# Fitting a nanobody loop to an N-acetyltransferase surface

The target, an N-acetyltransferase from Nocardioides, poses a problem of mixed chemistry. Charged side chains of both signs sit beside nonpolar and aromatic ones on a site built largely from strands, and a binder must accommodate them all.

Target sequence: MSEQVDVELDEARQRFVVTVDGVRAGYAGYELDGAVATLAVTVVDPAFGGRGLATRLADAAFEHARTSGWSVVPACSFMAAHVDKHPELADLVAR

Starting nanobody (VHH): QVQLVESGGGSVQAGGSLRLSCAASGNTISTYGVGWFRQAPGKEREGVAALTAGGISTYYADSVKGRFTVSLDNAKNTVYLQMNSLKPEDTALYYCAADPDLKFVPSLKDYQYEYWGQGTQVTVSA

A model of the two together, with the target as the first chain:
């Protein structure tokens, strides 16, 4: 059986939250200024490390940006590196 | 899932000290990120001090650094705010807040906390 990994948006706390079989495993926090979302914090619980969960958080954040009309400031090192690896995301990056 | 009750507020002259308590029930507070916040009448609520799970990392607002200390007592399931060298500007209603996601990075942003106490009043007279 594979683990169930889900990412959900918590708008009230301005974070995307990743769970593994319902257990909170990390989050990506943002600050929204109009339609510009600054992704400054990406945290994965060390107990869940090495499972690609930070990538799952990034994927969810950029997918939400596309559907919601956000532009993104990738302000933490993980998110900046993620954008560098995925040139198709360049049109979502704020100028 | 966690309930928080603050206590230890009161009136004190400037230069005095108080220790606030945030007693938790329903869950183990040391697994949460915890923040202390304050709100004076007519002002925005502001973050004062925060600690991460197990009390491993702490962070303070510039206005209270060196005067306030946040700490954790696992045995009593309680977080403390020790406030020394109090000033009239410290007069406010003080709240504790906790959040299960803030366990590794402290935050002084009130919107990031899910669980809140009712507050305890601190009054510092000149």
């Amino acid at each position: 059986m594979s683990e169930q990994v889900d990412v959900e948006l918590d708008e009230a706390r301005q974070r995307f939250v990743v769970t593994v079989d319902g257990v909170r495993a990390g989050y990506a926090g943002y600050e929204l200024d109009g339609a510009v979302a600054t992704l400054a914090v990406t945290v994965v619980d060390p107990a869940f490390g090495g499972r690609g969960l930070a990538t799952r958080l990034a994927d969810a954040a950029f997918e939400h940006a596309r559907t919601s009309g956000w532009s993104v400031v990738p302000a933490c090192s993980f998110m900046a590196a993620h954008v560098d690896k995925h040139p198709e995301l360049a049109d979502l990056v704020a100028r | 899932q966690v309930q928080l009750v603050e206590s230890g507020g009161g009136s004190v002259q400037a230069g005095g000290s108080l220790r606030l308590s945030c007693a938790a029930s329903g869950n183990t507070i040391s697994t949460y990120g915890v923040g202390w916040f304050r709100q004076a009448p007519g002002k925005e609520r502001e973050g004062v001090a925060a600690l991460t799970a197990g009390g491993i990392s702490t962070y303070y607002a510039d206005s209270v650094k060196g005067r306030f200390t946040v700490s954790l007592d696992n045995a009593k399931n309680t977080v403390y705010l020790q406030m020394n060298s109090l000033k009239p500007e410290d007069t406010a209603l003080y709240y504790c807040a906790a959040d299960p996601d803030l366990k590794f990075v402290p935050s002084l942003k009130d919107y990031q906390y899910e669980y809140w106490g009712q507050g305890t009043q601190v009054t510092v007279s000149a």

All structures and binding outcomes here come from computation, not experiment. Numbering is sequential along each chain and follows no antibody scheme.

The nanobody engages through its CDR3 loop. Its D99 forms a salt bridge with target R15, D101 with R15 and R24, K103 with D45, and K109 with E31, while its F104 and Y111 rest against the surface. Each trial edits the best design so far, called the parent sequence.

## The loop and its charged partners

Q: Compared with the parent sequence, does L102I/K109Y improve predicted binding?

A: No, predicted binding declines sharply. Binder L102 only grazes target R15 and Y27, whereas K109 lies against E31 in a salt bridge. Tyrosine cannot supply that positive charge, which may explain the decline, but the variant has no reliable pose to inspect. The parent stays.

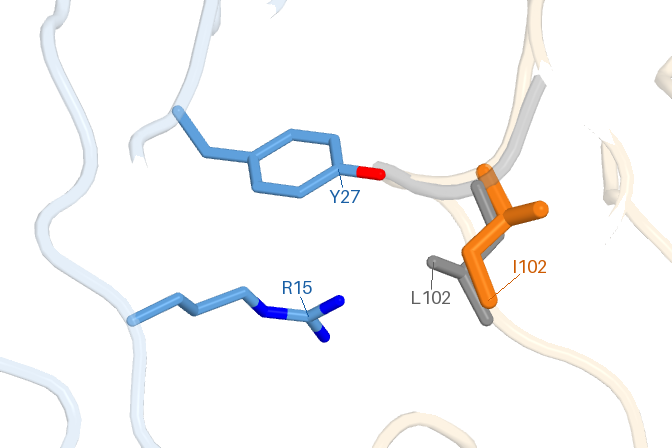
L102I beside target R15 and Y27, with the old side chain gray, the new one orange and target residues blue. In every panel, a dashed line is a polar contact in that particular model; a bond that most other predictions lack is treated as absent in the text.

Q: Which better describes D99Y/Y111Q: a stronger predicted binder than the parent, or a weaker one?

A: A much weaker one, and it is set aside. The edits remove binder D99's salt bridge to target R15 and the ring that Y111 lays against R13 and Q14. Either loss could matter, and no dependable pose emerges.

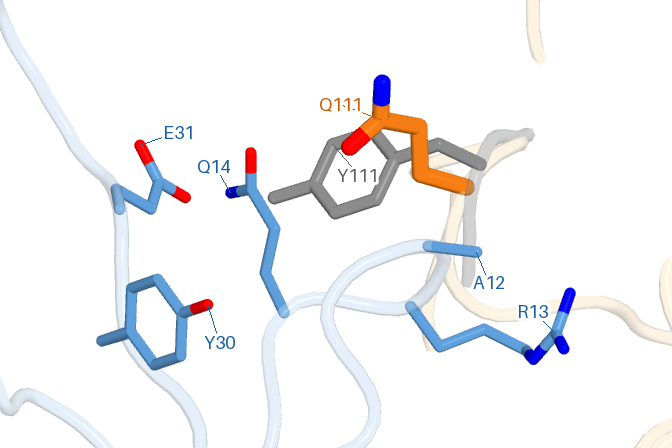
Y111Q, laid onto the earlier design's pose, near target R13, Q14 and E31.

Q: Say we engineer D99Y/Y111D into the binder. Is the prediction gain, loss or no real change?

A: A large loss, so the parent stands. Aspartate at binder position 111 might in principle pair with target R13, but the complex cannot be modelled with confidence. As in the previous trial, both the D99 charge and the Y111 ring are gone, so their roles remain entangled.

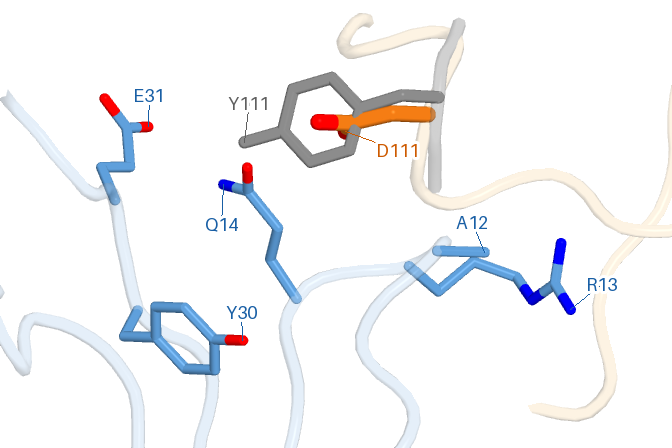
Y111D, laid onto the earlier design's pose, near target R13, Q14 and E31.

## Around target V43 and Y27

Q: Does F104K/V105M bind better than the parent in the prediction?

A: No, far worse, and neither edit is kept. Binder F104 covers target V43, D45 and P46, while V105 brushes Y27 and V43. Lysine could complement D45 but is a poor cover for valine and proline. That mismatch is only an inference, since the variant's placement is uncertain.

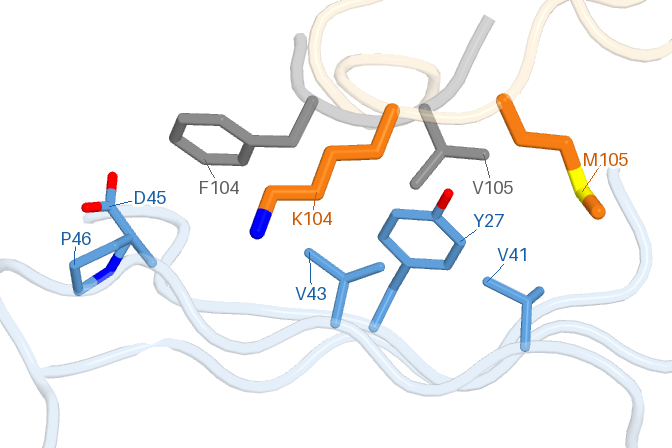
F104K/V105M with target Y27, V43, D45 and P46.

Q: Is D101E/L102Y expected to be a stronger binder or a weaker one?

A: Much weaker, leaving the parent unchanged. Binder D101 touches target Y27 and pairs with R15 and R24. Glutamate preserves the charge but reaches farther, and tyrosine adds bulk where L102 hardly makes contact. Crowding is possible, though there is no trustworthy pose to show it.

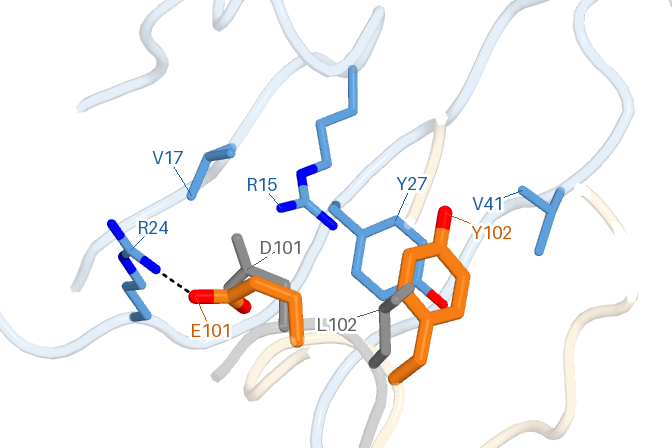
D101E/L102Y with target R15, V17, R24 and Y27.

Q: Suppose we introduce D99L/L102N. Predicted gain, loss or no real change?

A: A large loss, again without a credible pose, and the edits are dropped. Leucine cannot reproduce binder D99's salt bridge to target R15, and asparagine makes position 102 polar near Y27. Removing D99 is becoming a recurring suspect, although a second edit always accompanies it.

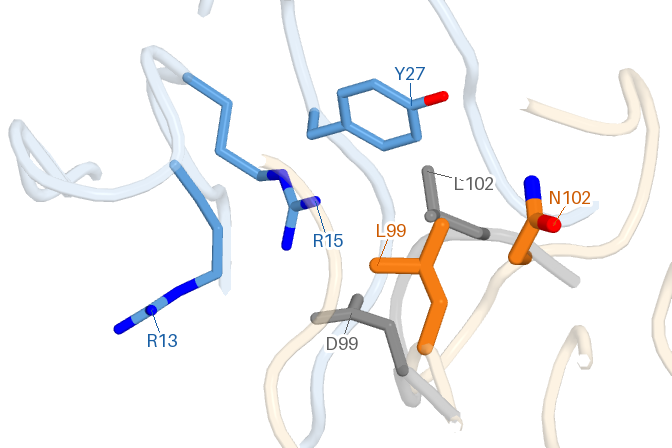
D99L/L102N, laid onto the earlier design's pose, near target R13, R15 and Y27.

## The strand surface and its flanks

Q: Set against the parent, does D101L/Y111P improve computed binding?

A: No, it declines, and the parent remains. Binder L101 gives up the salt bridges to target R15 and R24, but still touches them and Y27, and now reaches V17. P111 keeps Q14 and loses R13.

Elsewhere, binder L102 and V105 settle against target Y27 and V43, and E114 pairs with R24 as P100 loses touch with it. The pose survives without the charge at 101, but the new contacts apparently do not repay the losses.

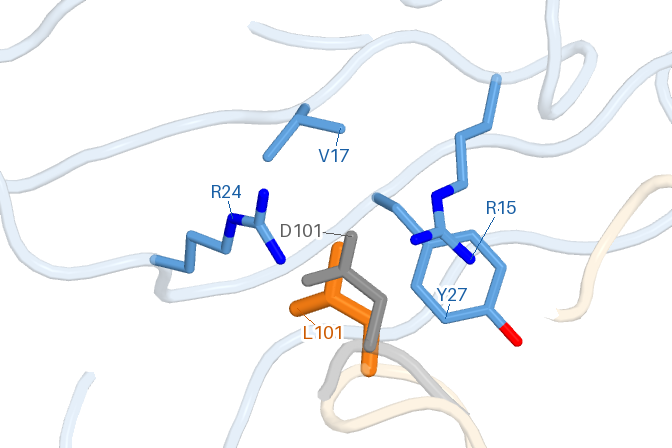
D101L among target R15, V17, R24 and Y27.

Q: Which describes F104Y/P106L in the prediction: stronger or weaker than the parent?

A: Weaker, so it is not carried forward. Binder Y104 retains target D45 and P46 but loses V43, perhaps because the hydroxyl shifts the ring. Position 106 makes no lasting target contact either way, although replacing proline could loosen the loop.

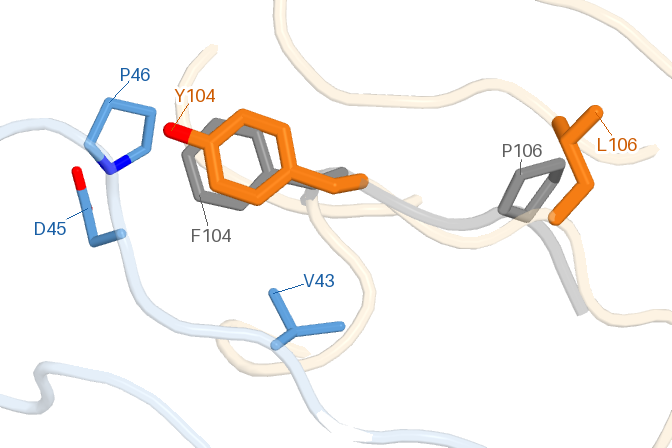
F104Y/P106L with target V43, D45 and P46.

Q: Say we build in D101W/Y111F. Is the computed result gain, loss or no real change?

A: A gain, and this becomes the parent sequence. Binder W101 surrenders the salt bridges but spreads across target R15, V17, V18, R24, G26 and Y27. A broad indole ring can lie against arginine side chains and approach the strand closely at glycine, which plausibly outweighs the lost charge pairing.

Binder F111 keeps target Q14 and exchanges R13 for E31, while V105 now rests on V43. The two edits share the credit.

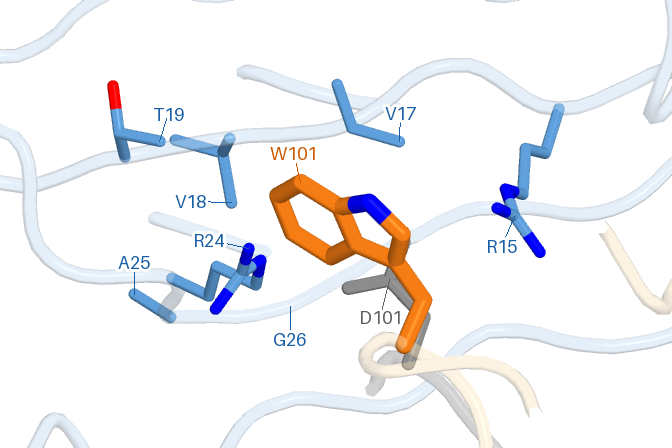
D101W over target R15, V17, V18, R24 and G26.

## The edges near target D45 and Q14

Q: Does K103W/F111V improve on the parent's predicted binding?

A: No, it falls steeply, and both edits are discarded. Binder K103, now only skimming target R24 and D45, becomes a tryptophan touching R24, A25, G26 and D45. V111 keeps Q14, touches R13 and hydrogen-bonds to it through backbone, but loses E31. Binder E114 also leaves R13.

The contacts do not readily explain so large a fall, though losing the ring at 111 may contribute.

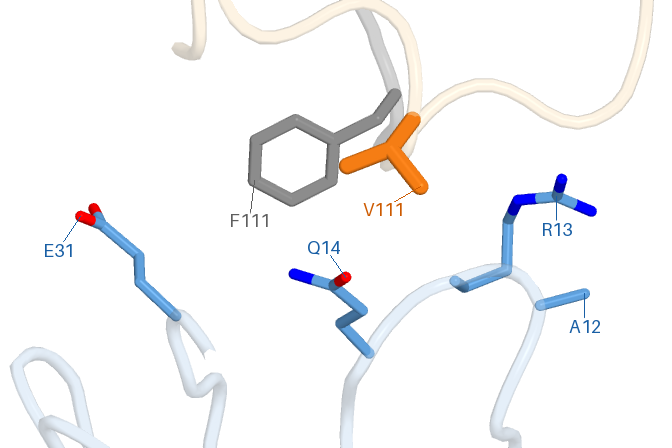
F111V beside target A12, R13, Q14 and E31.

Q: Would L102H/F111S be modelled as a stronger binder or a weaker one?

A: A far weaker one, so the parent holds. Binder L102 now leans on target Y27, and F111 on Q14 and E31. Both replacements are more polar, and serine is much smaller. They may strip away useful nonpolar contact, but the variant's pose is too uncertain to tell.

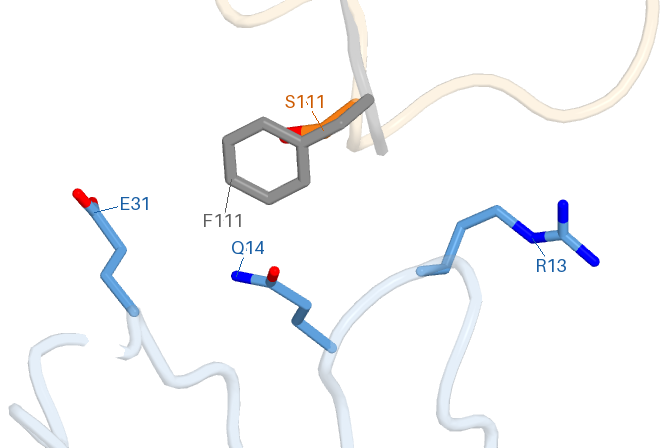
F111S, laid onto the earlier design's pose, near target R13, Q14 and E31.

Q: Suppose we make F104W/E114K. Predicted gain, loss or no real change?

A: A large gain, and this is the new parent sequence. Binder W104 keeps target V43 and D45, gives up P46, and extends over R24, A25, G26 and Y27. It also hydrogen-bonds to D45, which phenylalanine's side chain cannot do.

Binder K114 touches target R13 as glutamate did, but brings like charges together. Tryptophan therefore looks the likelier source of the gain, though this trial does not isolate it.

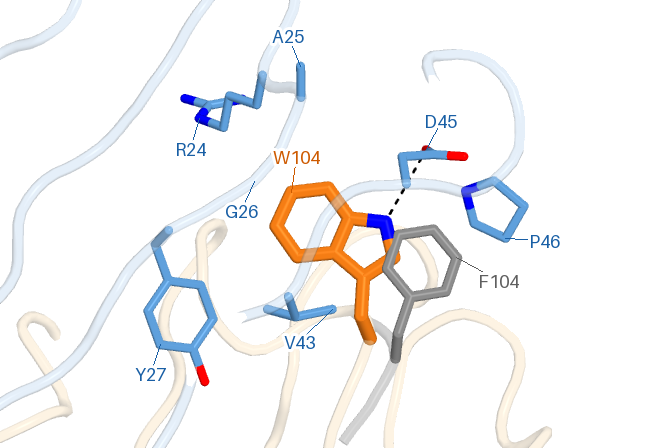
F104W with target R24, A25, G26, Y27, V43 and D45.

## The surface between target R15 and D45

Q: Compared with the parent, is D99Y/W104L predicted to bind better?

A: No, much worse, and it is not adopted. Tyrosine removes binder D99's charge pairing with target R15. Leucine lacks both W104's reach across the R24 to Y27 stretch and its hydrogen-bond donor for D45. No convincing pose remains to separate these effects.

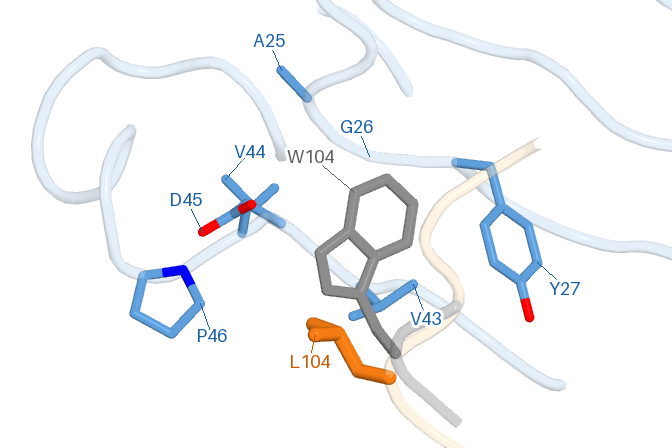
W104L, laid onto the earlier design's pose, near target G26, Y27, V43 and D45.

Q: Is W104F/F111Y a stronger or a weaker predicted binder?

A: Far weaker, so the parent is retained. Binder F104 retreats to target V43, D45 and P46, losing the R24 to Y27 stretch and the hydrogen bond. Y111 keeps Q14 and E31, adds R13 and hydrogen-bonds to E31. Since K114 is still present, it cannot sustain the parent's advantage alone, and the contacts point to losing W104 as the main cost.

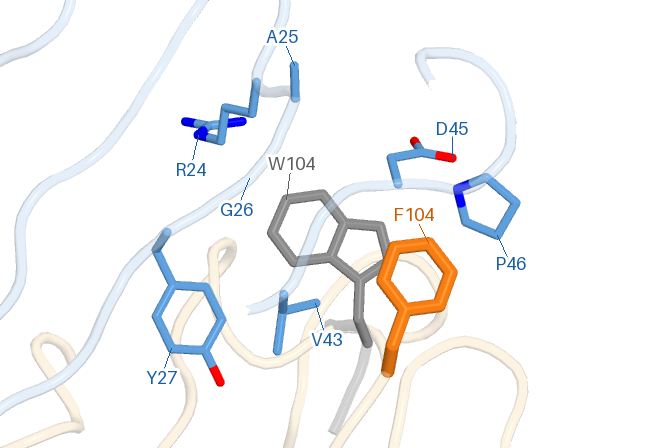
W104F with target R24, G26, Y27, V43, D45 and P46.

Q: Say we engineer in W101Y/F111N. Is the expectation gain, loss or no real change?

A: A large loss, and the parent stays. Binder Y101 preserves much of tryptophan's footprint, keeping target R15, V17, R24 and G26 while trading T19 for Y27. N111 leaves E31 and only grazes A12, R13 and Q14. That makes position 111 the more visible casualty, although the smaller ring at 101 may also count.

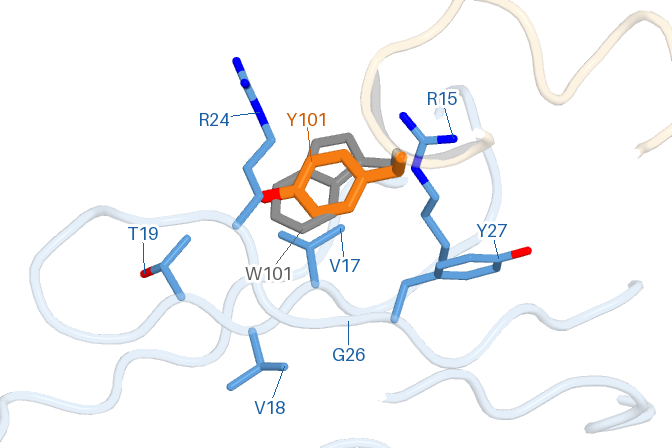
W101Y over target R15, V17, T19, R24, G26 and Y27.

Q: Does D99R/W101L improve modelled binding over the parent?

A: No, it drops heavily, and neither edit is kept. Arginine at binder position 99 would face target R15 with a like charge, and leucine offers less surface than W101 spreads over R15, V17, T19, R24 and G26. Both explanations are tentative, as the variant cannot be placed reliably.

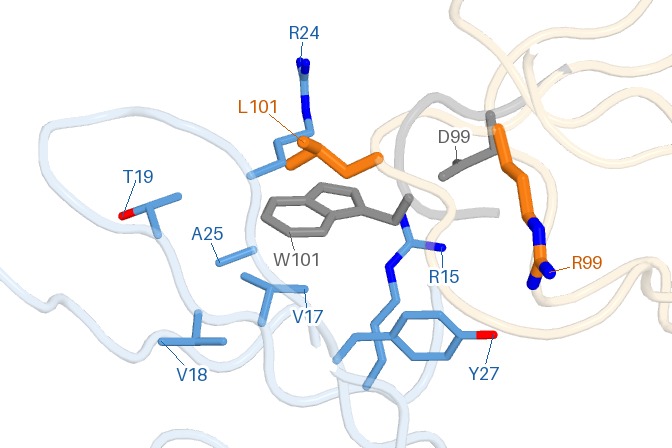
D99R/W101L, laid onto the earlier design's pose, near target R15, V17, T19 and R24.

## What this target wants

The best design carries D101W/F104W/Y111F/E114K. It is predicted to bind far better than the starting nanobody, with a confidently modelled interface.

Final sequence: QVQLVESGGGSVQAGGSLRLSCAASGNTISTYGVGWFRQAPGKEREGVAALTAGGISTYYADSVKGRFTVSLDNAKNTVYLQMNSLKPEDTALYYCAADPWLKWVPSLKDFQYKYWGQGTQVTVSA

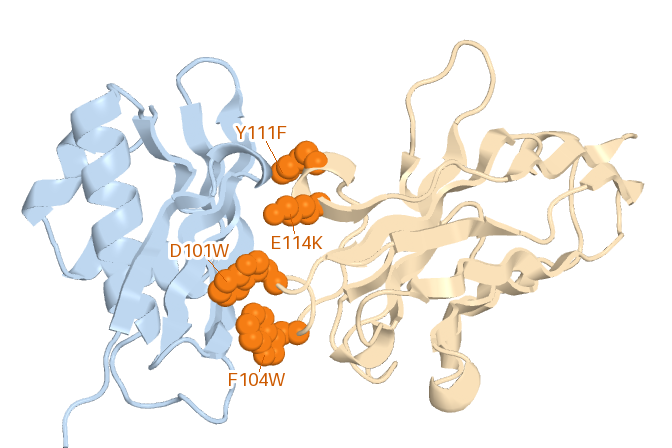
The final complex, with the target pale blue, the binder pale orange and side chains that differ from the start as orange spheres.

The predictions favor broad aromatic contact along the target's strands. Tryptophan suits binder position 101, over target R15, V17, T19, R24 and G26. It also suits 104, where it spans R24 to Y27, touches V43 and hydrogen-bonds to D45. A further ring, phenylalanine at 111, covers Q14 and E31.

Around these rings, the favored design keeps an acid at binder position 99 for target R15 and a base at 109 for E31. Binder P100, L102 and V105 supply nonpolar contact with target R24, Y27 and V43, and Q112 makes a backbone hydrogen bond to R15. K114 is tolerated beside target R13, with no demonstrated benefit of its own.

The predictions argue against removing the acid at 99, shrinking either tryptophan, or replacing the ring at 111 with a nonaromatic residue. Because every trial pairs its edits, these preferences remain inferences from recurring patterns.